The target was a bacterial stress-response A/B barrel domain-containing protein, and the binder was an antibody Fv, numbered sequentially along each chain.

Target sequence: MIKHIVMWKLKDEAEGNSKAENAKIIKNSLEDLKEKINEIVHLEVGIDVNKSEQAYDVVLYSTFNSLEDLDSYQKNPDHVKAGYFVKKVASSRVVVDYEV

Starting Fv: VH: DVQLQESGPSLVKPSQTLSLTCSVTGDSLKYGQWSWIRKFPGNRLEYMGYVYLNLFAIYNPSLKSRISITRDTSKNQYYLDLNSVTTEDTATYYCANDRTGYWGQGTLVTVSA VL: DIVLTQSPATLSVTPGNSVSLSCRASQSISHYLHWYQQKSHESPRLLIKYASKRASGIPSRFRGRGRGTRFRLSINSVETEDFGMYFCQQSYTDISTFGGGTKLEIK

Backbone model:
Amino acid sequence: MIKHIVMWKLKDEAEGNSKAENAKIIKNSLEDLKEKINEIVHLEVGIDVNKSEQAYDVVLYSTFNSLEDLDSYQKNPDHVKAGYFVKKVASSRVVVDYEV
Amino acid sequence: DVQLQESGPSLVKPSQTLSLTCSVTGDSLKYGQWSWIRKFPGNRLEYMGYVYLNLFAIYNPSLKSRISITRDTSKNQYYLDLNSVTTEDTATYYCANDRTGYWGQGTLVTVSA
Amino acid sequence: DIVLTQSPATLSVTPGNSVSLSCRASQSISHYLHWYQQKSHESPRLLIKYASKRASGIPSRFRGRGRGTRFRLSINSVETEDFGMYFCQQSYTDISTFGGGTKLEIK
Repeated sequence: MIKHIVMWKLKDEAEGNSKAENAKIIKNSLEDLKEKINEIVHLEVGIDVNKSEQAYDVVLYSTFNSLEDLDSYQKNPDHVKAGYFVKKVASSRVVVDYEV
Repeated sequence: DVQLQESGPSLVKPSQTLSLTCSVTGDSLKYGQWSWIRKFPGNRLEYMGYVYLNLFAIYNPSLKSRISITRDTSKNQYYLDLNSVTTEDTATYYCANDRTGYWGQGTLVTVSA
Repeated sequence: DIVLTQSPATLSVTPGNSVSLSCRASQSISHYLHWYQQKSHESPRLLIKYASKRASGIPSRFRGRGRGTRFRLSINSVETEDFGMYFCQQSYTDISTFGGGTKLEIK
């Protein structure tokens, strides 16, 4: 199984919304994919609460059966649509994909 | 706990613009897809289009330049404008949320001289 | 456009019996098929989403199955409240299409 973990820093304001509002929109949009995309074994989106100096703002924590399924997920039109919003409001992105 | 309600005129004359309002309670228009769907006499359903988040709207090609779907997030309302109506636009109009599958009650609009 | 063909057009059943309704797509739509019930003077009620997932509050006697081009809605032990119209919707494309409906009526 593959864990797909992504973290974003968000712009302070984007698309007419605050960082906090955009974090909620990302969470809603990505968690909605669970019902739409069969390749997703697990998916949750977390919003940072501690706000430490090195903190990112939003995390995606997800599980796929294989790298092939992860690739299919990333190319899925519903994922691409949600990713379009994320791209407009995020300032930084890091990712780790690891086997379990 | 999400509720959608359509409002607007029940009678519109040919060549006029049909304008409807969907009022939403219990959820924010900032989340998901918000659509307009109509049901013709004889029970045929047509998906008219949707708005996605604060970003864009997508329209059924069959309606092309006649349709506009807009929103006002401060009122938590979204709108349908259908230009240059004919008697073939007589239908029950529904607003709907695709995430929850909730539809409004529907409003019958008759296009008649 | 993706055409959804529902059959039969009308299905007569005695309460307590079970039925199966068909929806066929003109091309593969994967699992992006949803089922609705609509009774007279009511708004549509979502029953099944994504081929097989019951919507919140839907009784377990409603079950969906299928993938690709062939989909079925089963109603085990039909109750008197189940009579009405049933239609399928595909969400594979940005602009959805709907089936023509199946009327479930008392025999």

The site was mostly helical, covering target residues from E21 to K36 and from D78 to K88, with E15, N17 and N38 in loops. All structures and outcomes here are in silico predictions, not measurements.

The first design carried light-chain Y50P and ranked far lower than the start. This CDR-L2 tyrosine had rested against target E35 and K36, and with proline the complex could not be modelled reliably. Losing the broad ring, or constraining the loop's backbone, may have been responsible.

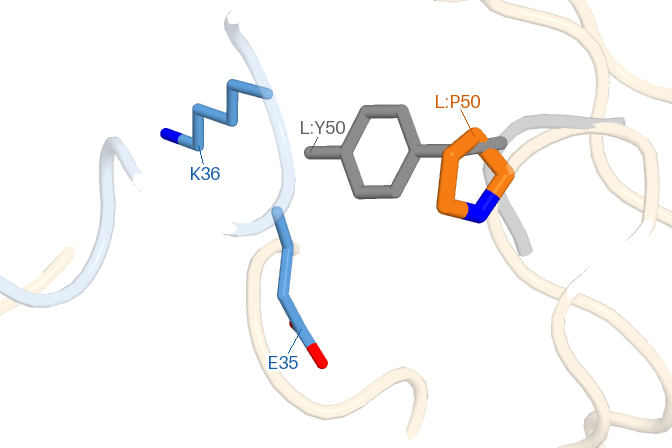
Light-chain Y50P overlaid on the earlier pose, with the old side chain gray, the new one orange and target E35 and K36 blue. These views use one predicted model apiece and draw its polar contacts as dashes; some don't hold up in repeat predictions, and the text doesn't count them.

Heavy-chain K30S, Y50W and Y52D with light-chain D94E also ranked far below the start. Heavy-chain K30 had formed a hydrogen bond to target N17 and a salt bridge to E21, while the other three positions had all met target K81. The new pose was uncertain, and no single mutation could be blamed.

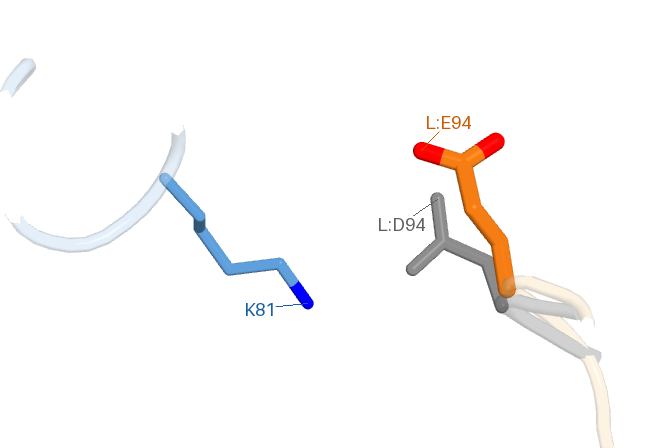
Light-chain D94E near target K81, overlaid on the earlier pose.

With heavy-chain R99N, predicted affinity increased. The CDR-H3 arginine's salt bridge to target D32 became a hydrogen bond from asparagine, and heavy-chain L55 gained contact with target E15. A short, neutral donor may have fitted better here, close to the positive charge of target K36. This became the best design so far.

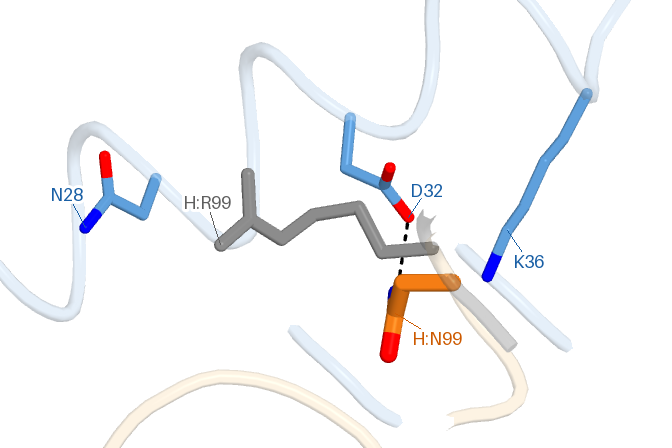
Heavy-chain R99N with target N28, D32 and K36.

Combining heavy-chain Y52H and F56S with light-chain H31G and K53G sent computed binding sharply down. The heavy-chain rings had lain against target K81, with F56 also reaching Y84. Light-chain H31 had held the backbone of target K36 and touched N38, whereas K53 had only grazed the target. No dependable pose emerged, perhaps because so much side-chain surface vanished at once.

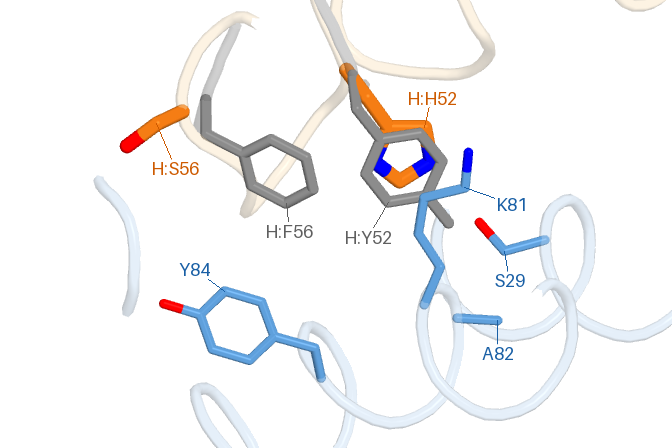
Heavy-chain Y52H and F56S overlaid on the earlier pose, with target S29, K81, A82 and Y84.

Heavy-chain Y50V, Y52D and F56Y plus light-chain Y32R ranked lower than the best design so far. The light-chain arginine formed a salt bridge to target D78, but all three heavy-chain positions lost steady contact, and heavy-chain Q33 switched its hydrogen bond from target K81 to K36. Dismantling the aromatic cluster around K81 plausibly outweighed the new charge pair.

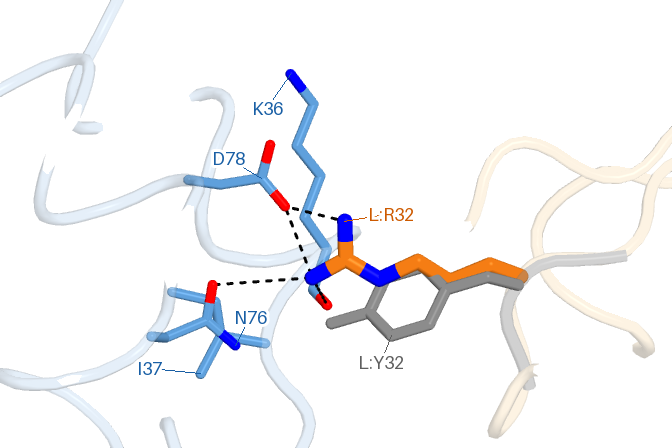
Light-chain Y32R with target K36, I37, N76 and D78.

The heavy-chain Y31S design was predicted to bind more weakly. In CDR-H1, the tyrosine had covered target K24, I25 and N28, whereas serine offered only a hydrogen bond to N28. Covering this stretch of helix appeared to be worth more than a small polar contact.

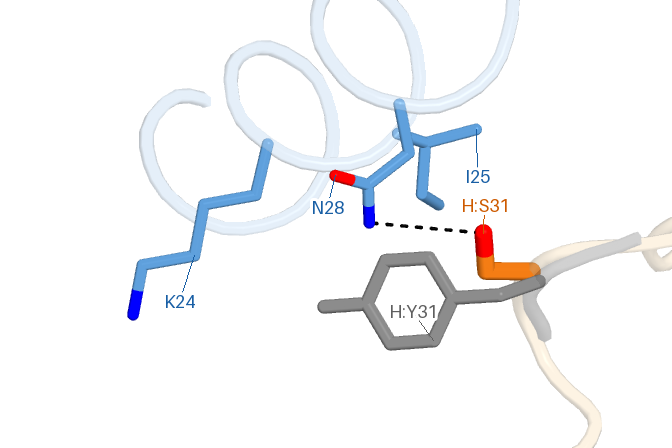
Heavy-chain Y31S with target K24, I25 and N28.

Heavy-chain Y31F, together with light-chain I29V, Y32R and A51G, ranked higher. Phenylalanine covered the same target residues as tyrosine, suggesting that the hydroxyl was dispensable. Light-chain R32 gave up the tyrosine's hydrogen bonds to target N76 and the K36 backbone, instead lying along K36 and pairing with D78. Light-chain positions 29 and 51 made no steady contact before or after, while light-chain H31 and K53 gained interactions with target E35. The credit could not be divided, and all four mutations were carried forward.

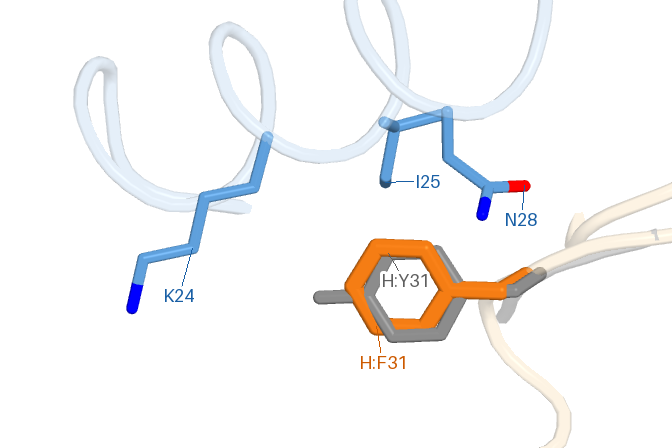
Heavy-chain Y31F with target K24, I25 and N28.

Computed binding went up with heavy-chain N54A and F56I, both in CDR-H2. Alanine dropped a faint contact with target E15, and isoleucine kept Y84 but left K81. Nearby, heavy-chain Y50, Y52 and L53 gained packing against target K81, A82 and S29, respectively. The smaller side chains may have let the loop settle closer, and both were kept.

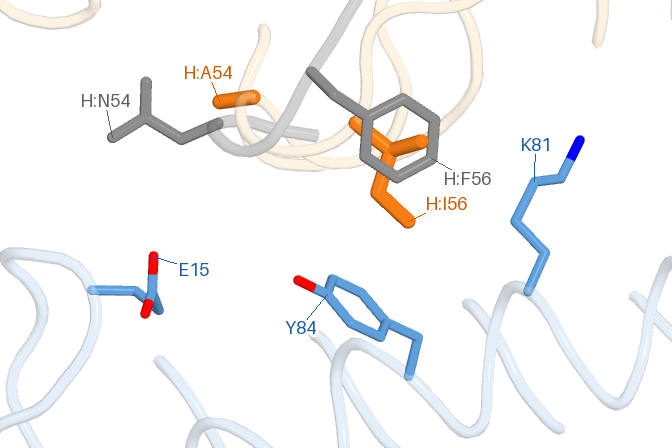
Heavy-chain F56I and N54A with target E15, K81 and Y84.

Heavy-chain K30Y and I56F ranked much worse than that design. Tyrosine reached target I25, F85 and the E15 backbone but lost the lysine's bonds to N17 and E21. The restored phenylalanine touched target K81 again, while heavy-chain Y50 lost its packing there and L53 left S29. Either mutation could have contributed.

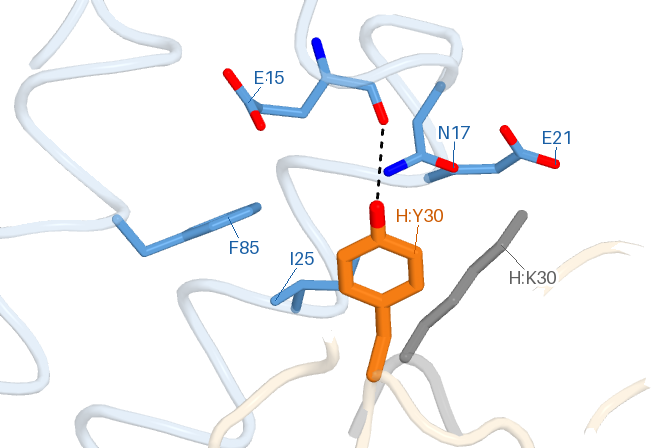
Heavy-chain K30Y with target E15, N17, E21, I25 and F85.

For heavy-chain F31H and Y52H with light-chain S30L and R32D, predicted affinity decreased greatly. The heavy-chain rings had covered target K24, I25, N28, K81 and A82, and light-chain S30 had just brushed N38. Aspartate in place of light-chain R32 might have repelled target D78, but the pose was too uncertain to tell.

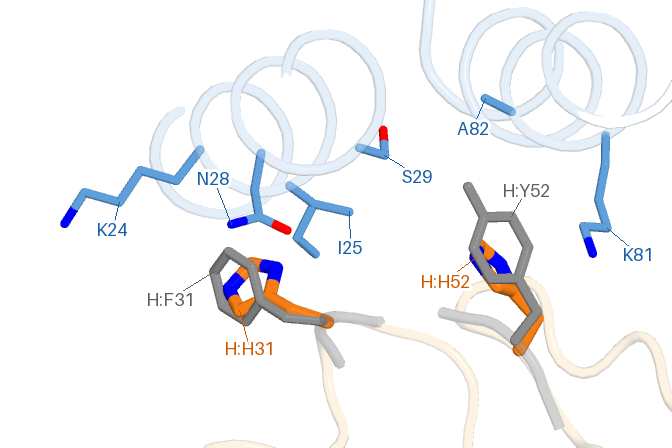
Heavy-chain Y52H and F31H overlaid on the earlier pose, with target K24, I25, N28, K81 and A82.

Heavy-chain K30F, F31Y and I56F with light-chain R32Y ranked far lower. Phenylalanine at heavy-chain 30 touched target N17 and I25 but could not pair with E21. The other mutations restored starting residues: heavy-chain Y31 missed target K24, F56 regained K81, and light-chain Y32 traded the D78 salt bridge for its old hydrogen bonds. Losing charge pairs at both ends of the site was a plausible cause.

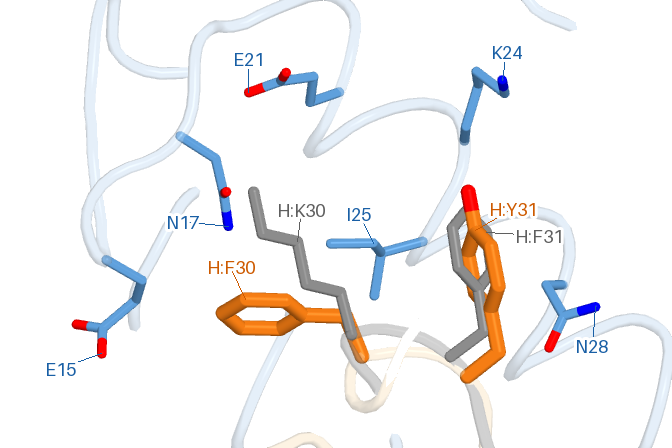
Heavy-chain K30F and F31Y with target E15, N17, E21, K24, I25 and N28.

A design with heavy-chain K30D, Y52F and L53F and light-chain K49S was predicted to bind far more weakly. It removed the lysines that had paired with target E21 and E35, altered the ring beside K81 and A82, and enlarged the leucine nestled among I25, S29 and F85. Charge mismatch and crowding were both possible, though no reliable structure distinguished them.

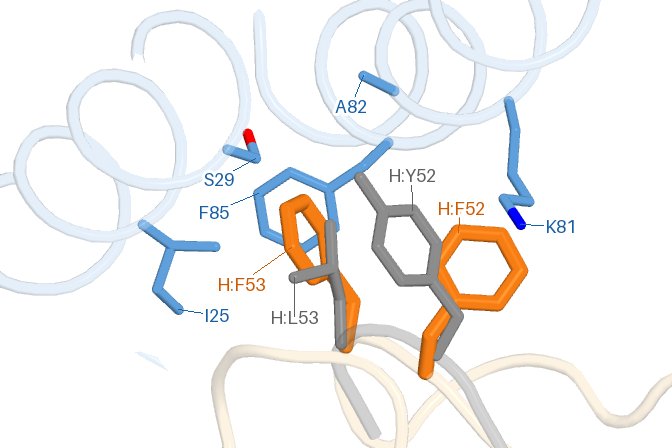
Heavy-chain L53F and Y52F overlaid on the earlier pose, with target I25, S29, K81, A82 and F85.

Heavy-chain F31W, Y50Q and Y52S plus light-chain Y50W ranked far worse. Bulkier tryptophans replaced the rings facing target I25 and K36, and smaller polar residues replaced the tyrosines around K81. The Fv could not be placed with confidence, leaving the individual effects unknown.

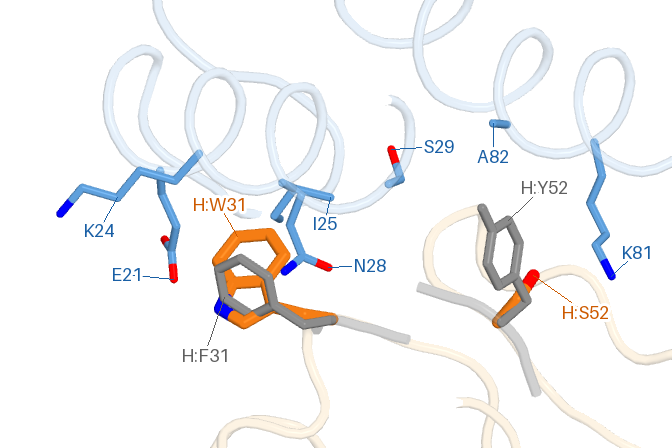
Heavy-chain F31W and Y52S overlaid on the earlier pose, with target K24, I25, N28, K81 and A82.

The design with heavy-chain I58S was predicted to bind more tightly. Neither side chain at this CDR-H2 position touched the target steadily, so the contacts did not explain the gain. The mutation was carried forward.

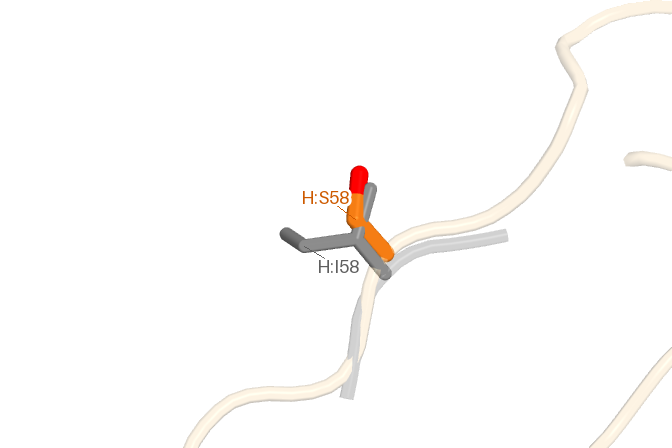
Heavy-chain I58S, with no target residue close enough to draw.

With heavy-chain K30L and N99Y, computed binding went down steeply. Leucine touched target I25 but abandoned N17 and E21. Tyrosine lay against target D32 and K36, moving its position's hydrogen bond from D32 to K36. Every replacement of heavy-chain K30 had accompanied a large drop, which suggested that its charge mattered, although it was never mutated alone.

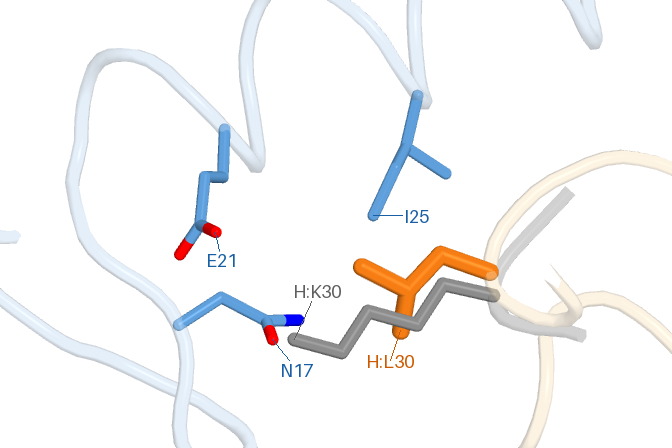
Heavy-chain K30L with target N17, E21 and I25.

Light-chain H31L ranked far below the best design so far. The CDR-L1 histidine had hydrogen-bonded to target N38 and the E35 backbone, whereas leucine merely skimmed N38. This polar end of the helix seemed to need a hydrogen-bonding partner, which a similarly sized hydrocarbon could not be.

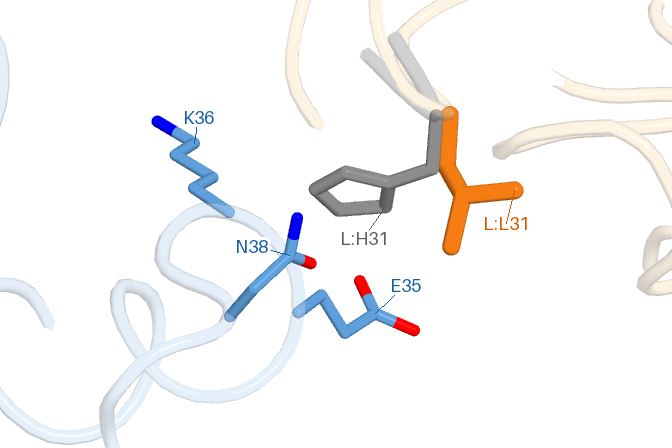
Light-chain H31L with target E35, K36 and N38.

Heavy-chain Y50R decreased predicted affinity by a wide margin. Tyrosine had both leaned against target K81 and hydrogen-bonded to it, whereas arginine put a like charge beside it. Heavy-chain L55 also lost target Y84, and I56 lost a contact it had regained with K81, consistent with repulsion unsettling CDR-H2.

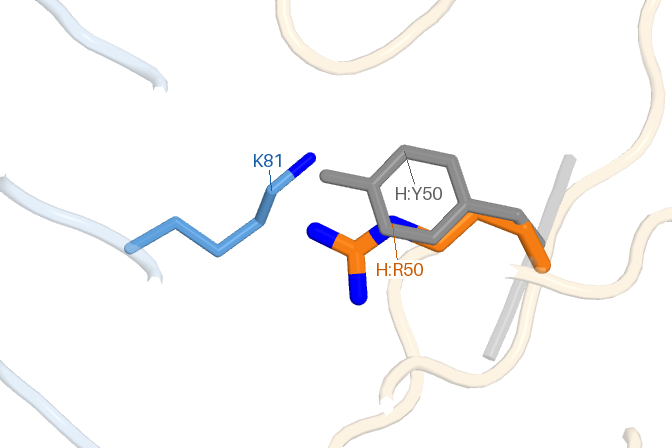
Heavy-chain Y50R with target K81.

The best design overall carried heavy-chain Y31F, N54A, F56I, I58S and R99N and light-chain I29V, Y32R and A51G. It ranked far higher than the start, and its interface was modelled with confidence.

Final Fv: VH: DVQLQESGPSLVKPSQTLSLTCSVTGDSLKFGQWSWIRKFPGNRLEYMGYVYLALIASYNPSLKSRISITRDTSKNQYYLDLNSVTTEDTATYYCANDNTGYWGQGTLVTVSA VL: DIVLTQSPATLSVTPGNSVSLSCRASQSVSHRLHWYQQKSHESPRLLIKYGSKRASGIPSRFRGRGRGTRFRLSINSVETEDFGMYFCQQSYTDISTFGGGTKLEIK

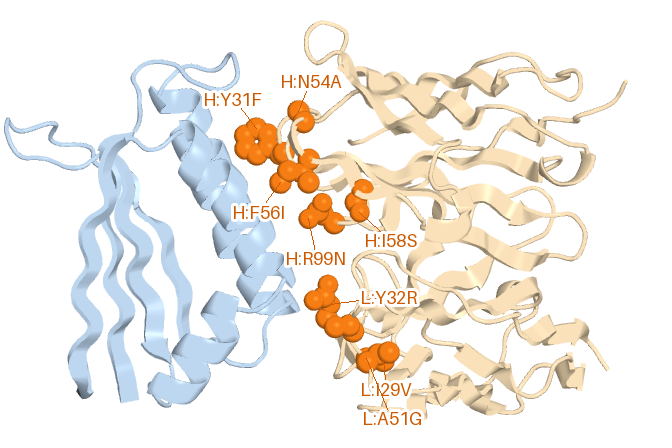
The final complex, with the target pale blue, the Fv pale orange and mutated side chains as orange spheres.

The predictions favored a binder that surrounded target K81 with polar, aromatic and acidic partners: heavy-chain Q33, Y50 and Y52 and light-chain D94. The target's hydrophobic surface suited a ring at heavy-chain 31, over K24, I25 and N28, and aliphatic residues at heavy-chain 53, 55 and 56, around Y84 and F85. Target E21, D78 and E35 were met by positive charges from heavy-chain K30 and light-chain R32, K49 and K53, though none was tested alone. At target D32, heavy-chain N99 was preferred to arginine, while the region from E35 to N38 favored the hydrogen bonds of light-chain H31 and the ring of light-chain Y50. The clearest things to avoid were a positive charge beside target K81, proline at light-chain 50, a nonpolar residue at light-chain 31 and a small side chain at heavy-chain 31.